# A nanobody interface on a CBS domain-containing protein

The target was a CBS domain-containing protein from Gammaproteobacteria, possibly a single domain of a longer chain. Its site combined a short strand, one face of a helix and the surrounding loops.

Target sequence: MSKGTIKTVKDVMNQNFCRVDGLLTVEDAVTLMQRSNARVLIVNKRDEQDEYGILLLSDIAKKVLAKNLSPERVNIYEIMSKPALCIRSQMQIRFCARLFNKFGLAVAPVVDKEDDIIGVINYDDLVLSGLPNL

Starting nanobody: EVQLVESGGGLVQPGRSLTLSCAASGFTIENESMGWYRQAPGKQRELVALINPLRTEYADSVKGRFTISRDNAKNSIYLQMNSLRPEDTALYYCAKLIGIIYSFDKAKPDYWGQGTQVTVSS

This is the structural model for those sequences.
């Protein structure tokens, strides 16, 4: 009787991200995340022919901390993943989980029909917000 | 829907102070860049103050006199305007900006409020 509810990525996505310029340093990125609830950075397109980038805390750990680089001397565009693999807001959450598994994703930007970033989606969202009452 | 509602404008004498408020709805300001713009009669709209989690920045014309701040719990930003001059007379707009950028000059507004009038005259 309670079955049949369709949950989409939009229904469970979160807002713990900032859109940023790729010229920010890693030092700026860390400061930003310390002073806000952002845990994912989406790197803005430079022009309409460009793609979004994404920067995770794990990227900073692997590409800066592990390599003993100076955060103030590394720009985030140097270590981000680009293009970011974006998820449509209307995708059902089970398909999003399949894509995450197939492509080894832990988090992805969510876009609307205009290709604007409206959220981020991760495994916590899919499981803790999405799975109950599915 | 994104909405920005300014308040606190009025008529004040030169040298006095005024605090503007902007209540945001439809989004959470915590991770955003927000700004105050002003438009004097016959002039182009200009950015006077910017706030994001990294920093605040000000136009040279208001530096030292104006202070932008925010209250994440009330989802609002404020502009404290001290030592007001007749040249500060303008319609003041709250704006949500696109992204966190490295330069004040690159600020791009996404959404605007309707504005609140500030008039400084003796």
């Amino acid at each position: 009787m309670s079955k049949g509810t369709i949950k989409t990525v939009k229904d469970v996505m979160n807002q713990n991200f900032c859109r940023v310029d790729g010229l920010l340093t890693v030092e700026d990125a860390v400061t930003l995340m310390q002073r806000s609830n952002a845990r994912v950075l989406i790197v803005n397109k430079r022009d309409e022919q460009d793609e979004y980038g994404i920067l995770l805390l794990s990227d900073i750990a692997k590409k800066v901390l592990a390599k003993n680089l100076s955060p103030e001397r590394v720009n985030i565009y140097e270590i981000m993943s680009k293009p970011a693999l974006c998820i449509r807001s209307q995708m059902q959450i089970r398909f999003c989980a399949r894509l995450f598994n197939k492509f080894g994703l832990a988090v992805a930007p969510v876009v609307d029909k205009e290709d604007d970033i409206i959220g981020v989606i991760n495994y916590d969202d899919l499981v803790l917000s999405g799975l109950p009452n599915l | 829907e994104v909405q920005l509602v300014e308040s606190g404008g009025g008529l004040v004498q030169p040298g006095r102070s005024l605090t503007l408020s902007c209540a945001a709805s439809g989004f959470t300001i915590e991770n955003e860049s927000m700004g105050w713009y002003r438009q004097a009669p016959g002039k182009q709209r200009e950015l006077v103050a910017l706030i994001n989690p990294l920093r605040t920045e000000y136009a040279d014309s208001v530096k030292g006199r104006f202070t932008i701040s925010r209250d994440n719990a009330k989802n609002s930003i404020y502009l404290q305007m001290n030592s007001l001059r007749p040249e500060d007379t303008a319609l003041y707009y709250c704006a949500k900006l696109i992204g966190i950028i490295y330069s004040f000059d690159k600020a791009k507004p996404d959404y605007w409020g309707q504005g609140t009038q500030v008039t400084v005259s003796s």

The target's strand ran from F17 to V20, and its helix presented D28, T31, L32 and R35. Numbering is sequential along each chain and follows no antibody scheme. All structures and binding effects described here were computed, and none was measured in an experiment. Each mutant was compared with the parent sequence, meaning the best design at that point.

## CDR3 at the target's strand

Changing I to R at position 100, in the binder's CDR3, gave a mutant that scored far below the parent sequence. I100 had rested against the target's C18, V20 and L32, with a backbone-to-backbone hydrogen bond to R19. The mutant could not be placed reliably, plausibly because a long, charged side chain suited this nonpolar patch poorly.

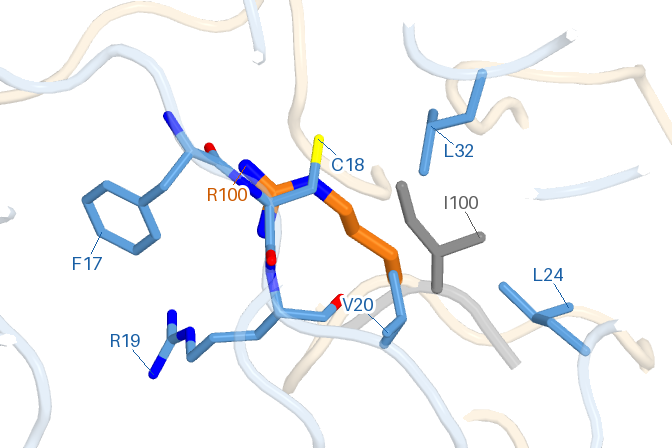
I to R at position 100, overlaid on the parent's pose, with the old side chain gray, the new one orange and target residues including C18, V20 and L32 blue. Here and below, any dashes link polar atoms that lie close in one sampled model; some don't hold up in repeat predictions, and the text doesn't count them.

The mutant with I to D at position 100 scored below the parent sequence. Aspartate gave up the nonpolar contacts and the backbone bond, lying instead against the target's D21, another negative charge. Binder residues E30, N31 and L54 also lost contacts, suggesting that the disturbance spread beyond CDR3.

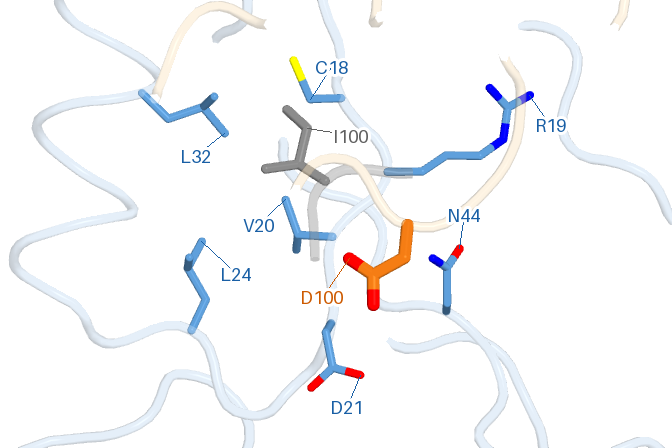
I to D at position 100, with target residues C18, V20, D21 and L32.

## CDR2 and CDR1 near the end of the helix

With P to L at position 53, in CDR2, the design scored about level with the parent sequence. Leucine touched the same target residues as proline, L32, R35 and S36, and added a backbone hydrogen bond to R35. In CDR1, however, E30 lost its hold on the target's N37, and N31 its bond to Q15. Gains and losses may have cancelled, and proline stayed.

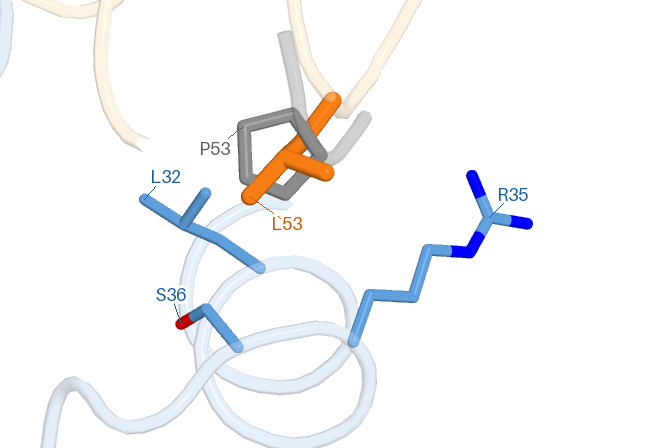
P to L at position 53, beside target residues L32, R35 and S36.

A change of N to D at position 31, in CDR1, scored far below the parent sequence. Asparagine had hydrogen-bonded to the target's backbone at Q15, F17 and N37 and lain against F17 and C18. Aspartate kept only a bond to N37, and the binder adopted a different pose. The two side chains are similar in shape, but aspartate is charged and lacks the amide that donates hydrogen bonds, a likely reason for the loss.

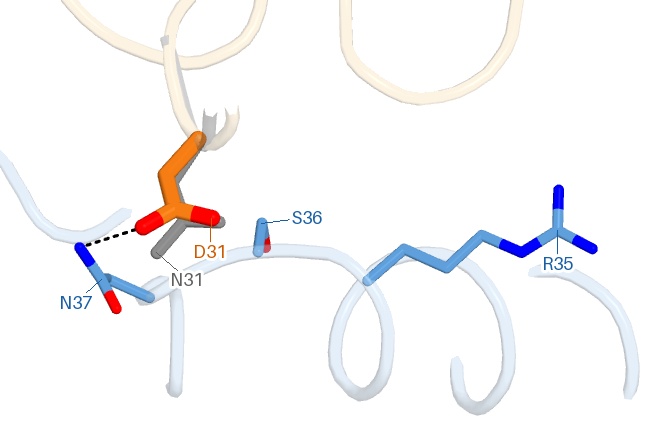
N to D at position 31, with the parent binder overlaid on the mutant's pose near target residues R35, S36 and N37.

## The base and middle of CDR3

The change of D to Y at position 110 scored far below the parent sequence. D110, near the base of CDR3, had made no stable contact with the target, yet the mutant had no dependable predicted pose. The contacts did not explain this, although an effect on loop shape was possible.

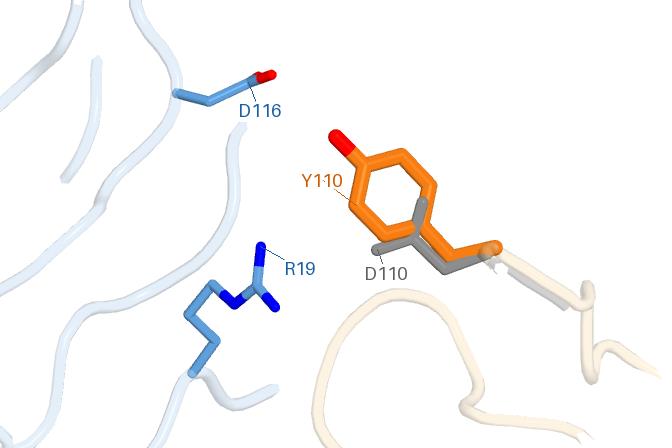
D to Y at position 110, overlaid on the parent's pose, with target residues R19 and D116.

The change of I to V at position 101 scored above the parent sequence and was carried forward. Isoleucine had made no lasting target contact, and the smaller valine only grazed D21 and L24. Meanwhile the binder's E30 loosened from the target's N37, and N31 no longer packed against F17. These contacts offered no clear reason for the gain.

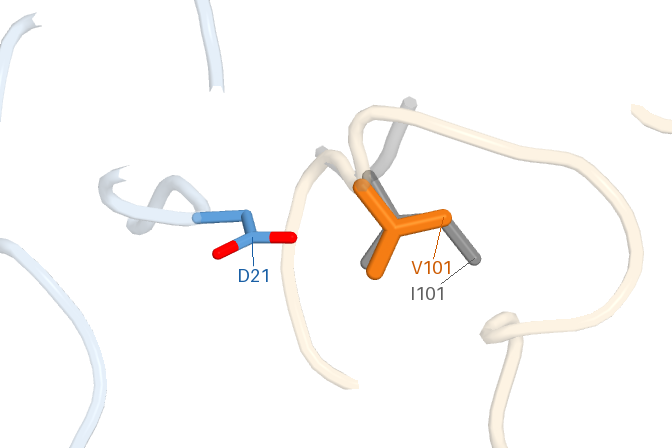
I to V at position 101, near the target's D21.

With Y to R at position 102, the mutant scored above the parent sequence and replaced it. Tyrosine had lain against the target's D21 and L23. Arginine kept the L23 contact, while the neighbouring V101 settled against D21. A positive charge may have suited a surface bearing the acidic D21 and D28, although no salt bridge appeared.

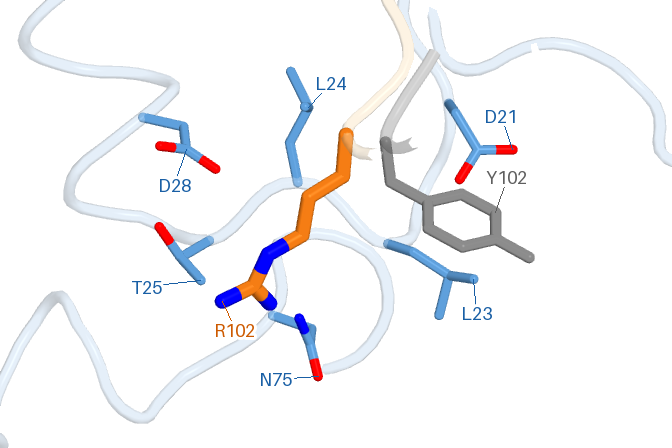
Y to R at position 102, with target residues D21, L23, L24 and D28.

## The CDR1 edge and the helix face

A mutant carrying E to T at position 30 scored about the same as the parent sequence and was not kept. By then the glutamate only brushed the target's N37, and threonine made no persistent contact, so little seemed to depend on this side chain.

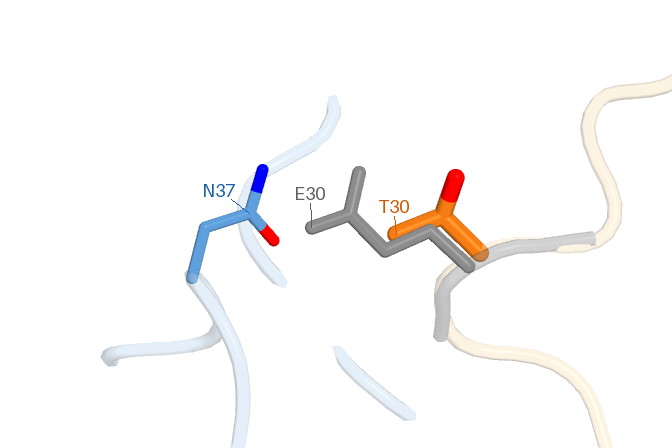
E to T at position 30, beside the target's N37.

In CDR2, L to Y at position 54 scored far below the parent sequence. Leucine had fitted against D28, T31 and L32 on the target's helix, with its backbone hydrogen-bonded to R35. No reliable pose emerged with tyrosine, whose rigid ring and polar tip were perhaps too much for that space.

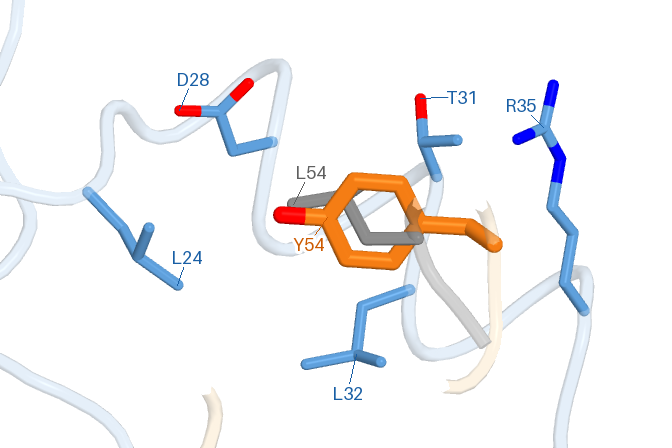
L to Y at position 54, overlaid on the parent's pose, with target residues D28, T31, L32 and R35.

Repeated with V101 and R102 in place, N to D at position 31 again scored far below the parent sequence. The bonds to the target's backbone at Q15 and F17 disappeared along with the C18 contact, leaving aspartate engaged only with N37. This supported the inference that the position needed a hydrogen-bond donor.

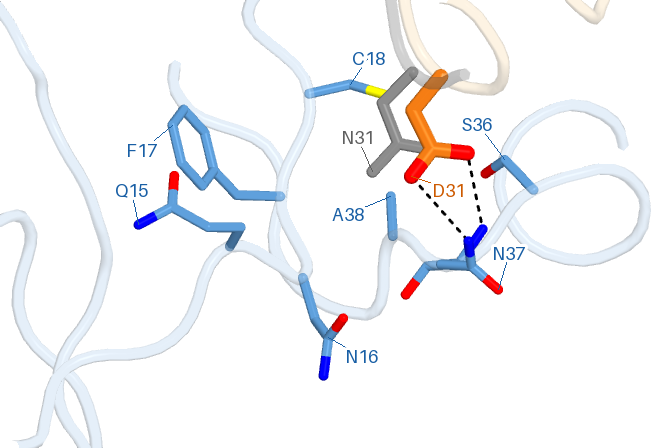
N to D at position 31, with target residues Q15, F17, C18 and N37.

## CDR3 beside the target's N44 and R46

Changing G to E at position 99 produced a mutant that scored above the parent sequence and became the new parent. Glycine had only skimmed the target's R19 and N44. Glutamate extended along R19, V20 and D21, hydrogen-bonded to N44 and formed a salt bridge with R46. These additions apparently outweighed both the nearby negative charge of D21 and the loss of V101's contact with that residue.

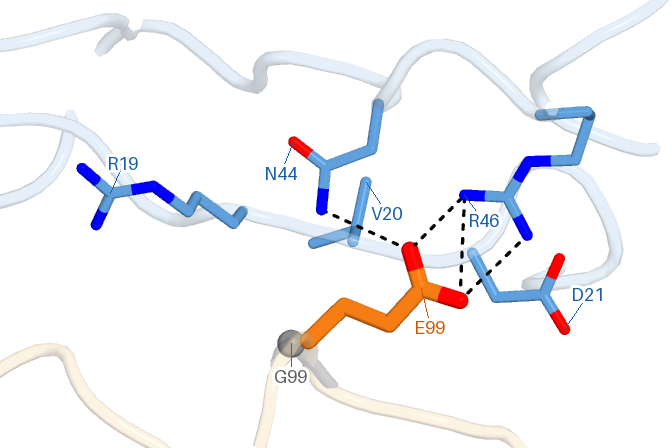
G to E at position 99, with target residues R19, V20, D21, N44 and R46.

## CDR1 against the target's backbone

The mutant with N to S at position 31 scored below the parent sequence. Serine still touched the target's C18 but lost the hydrogen bonds to Q15, F17 and N37, probably because its shorter side chain could not span them. New contacts from the binder's P53 to R35, and from L54 and I100 to L24, did not make up the difference.

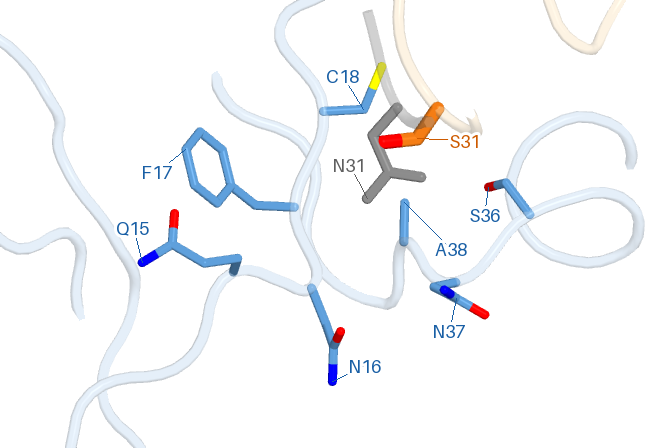
N to S at position 31, with target residues Q15, F17, C18 and N37.

With N to W at position 31, the design scored far below the parent sequence. Tryptophan lay against the target's S36 and N37 and kept a bond to N37, but left Q15, F17 and C18. CDR2 gained contacts with R35 and L24 and lost one with S36, while a salt bridge between the binder's E32 and the target's R19 broke. Tryptophan can donate a hydrogen bond, but it seemed too bulky to sit where asparagine had.

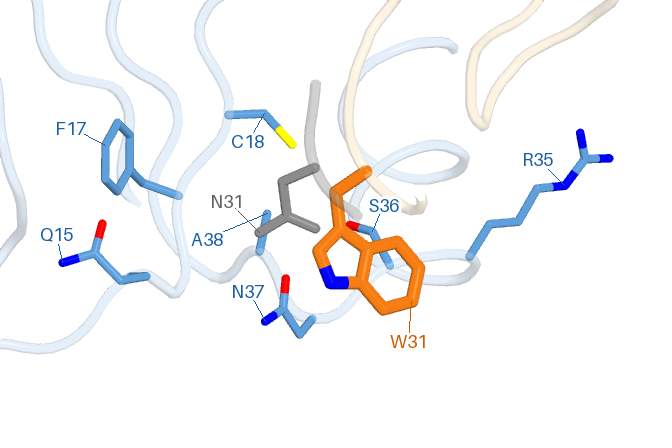
N to W at position 31, with target residues Q15, F17, C18, S36 and N37.

## The helix and the adjoining nonpolar patch

In CDR3, R to K at position 102 scored on a par with the parent sequence, so arginine remained. In this parent, arginine only lightly touched the target's L23, L24, T25, D28 and N75. Lysine sat more closely against L23 and L24 and formed a salt bridge with D28. The closer contacts brought no predicted benefit, suggesting that either long, positive side chain would serve.

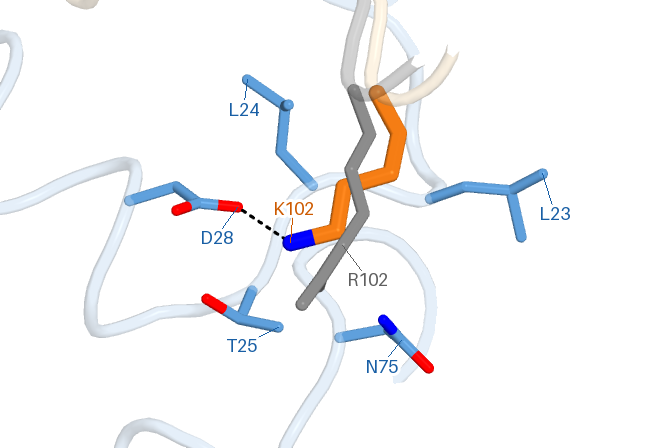
R to K at position 102, with target residues L23, L24, T25, D28 and N75.

The change of L to K at position 54 scored far below the parent sequence. Where leucine had covered the target's D28, T31 and L32, lysine yielded no trustworthy pose, even with the acidic D28 as a possible partner. Taken with the tyrosine result, this pointed to a need for a moderately sized nonpolar side chain.

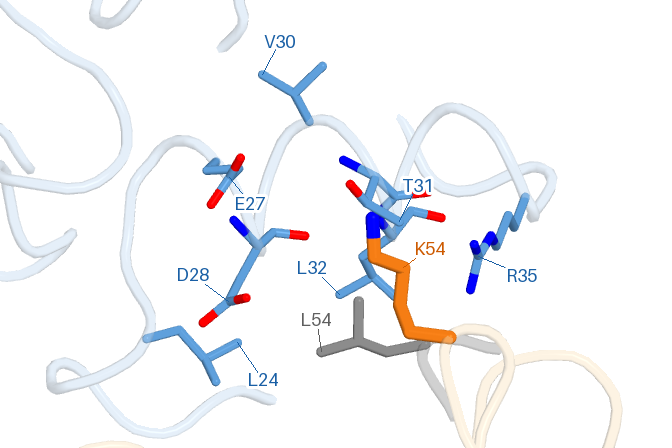
L to K at position 54, overlaid on the parent's pose, with target residues D28, T31, L32 and R35.

Introduced alongside E99, V101 and R102, I to D at position 100 scored far below the parent sequence. Isoleucine had retained its contacts with the target's C18, V20 and L32, and its backbone now paired with both R19 and D21. This time the mutant could not be positioned with confidence. Aspartate removed the nonpolar side chain and may also have crowded negative charge between the binder's E99 and the target's D21.

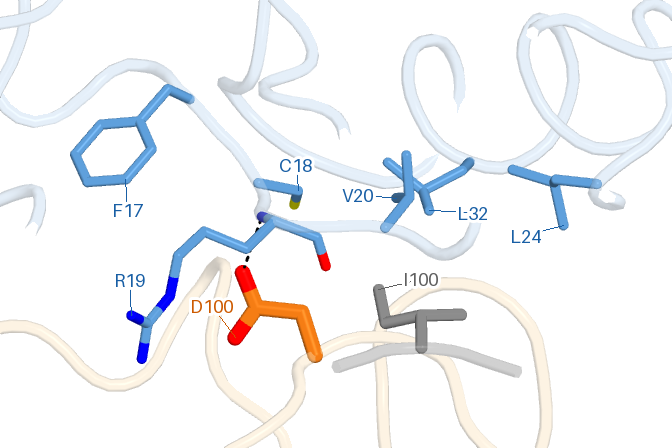
I to D at position 100, overlaid on the parent's pose, with target residues C18, R19, V20 and L32.

## The whole interface

The best design carried G to E at position 99, I to V at position 101 and Y to R at position 102. It scored far above the starting nanobody, and its interface was predicted with confidence.

Final sequence: EVQLVESGGGLVQPGRSLTLSCAASGFTIENESMGWYRQAPGKQRELVALINPLRTEYADSVKGRFTISRDNAKNSIYLQMNSLRPEDTALYYCAKLIEIVRSFDKAKPDYWGQGTQVTVSS

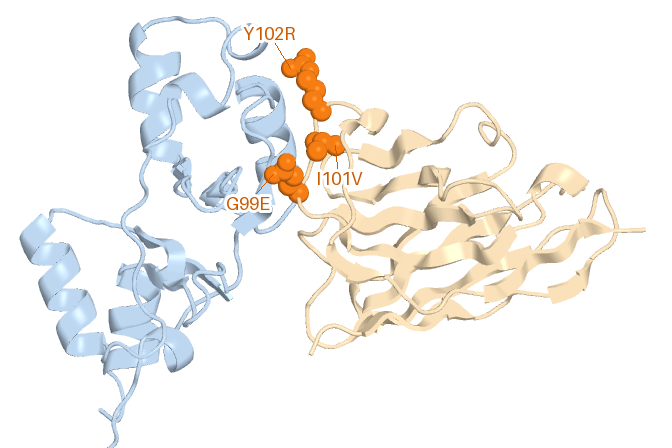
The whole final complex, with the target pale blue, the binder pale orange and the side chains that differ from the start shown as orange spheres.

The predictions favored an interface carried by binder positions 31, 54 and 100. At 31 they preferred asparagine, a compact amide able to bond to the target's backbone at Q15 and F17. The other two called for branched nonpolar side chains, with L54 on the helix and I100 on the patch of C18, V20 and L32, where its backbone also paired with the strand.

Around that core, the predictions favored glutamate at 99 reaching the target's N44 and R46, valine at 101, and arginine or lysine at 102. Positions 30 and 53 each tolerated the one alternative tried. The changes to avoid, by the same predictions, were charge at 54 or 100, a large aromatic ring at 31 or 54, an acidic or shorter side chain at 31, and tyrosine in place of D110, even though that residue made no stable contact with the target.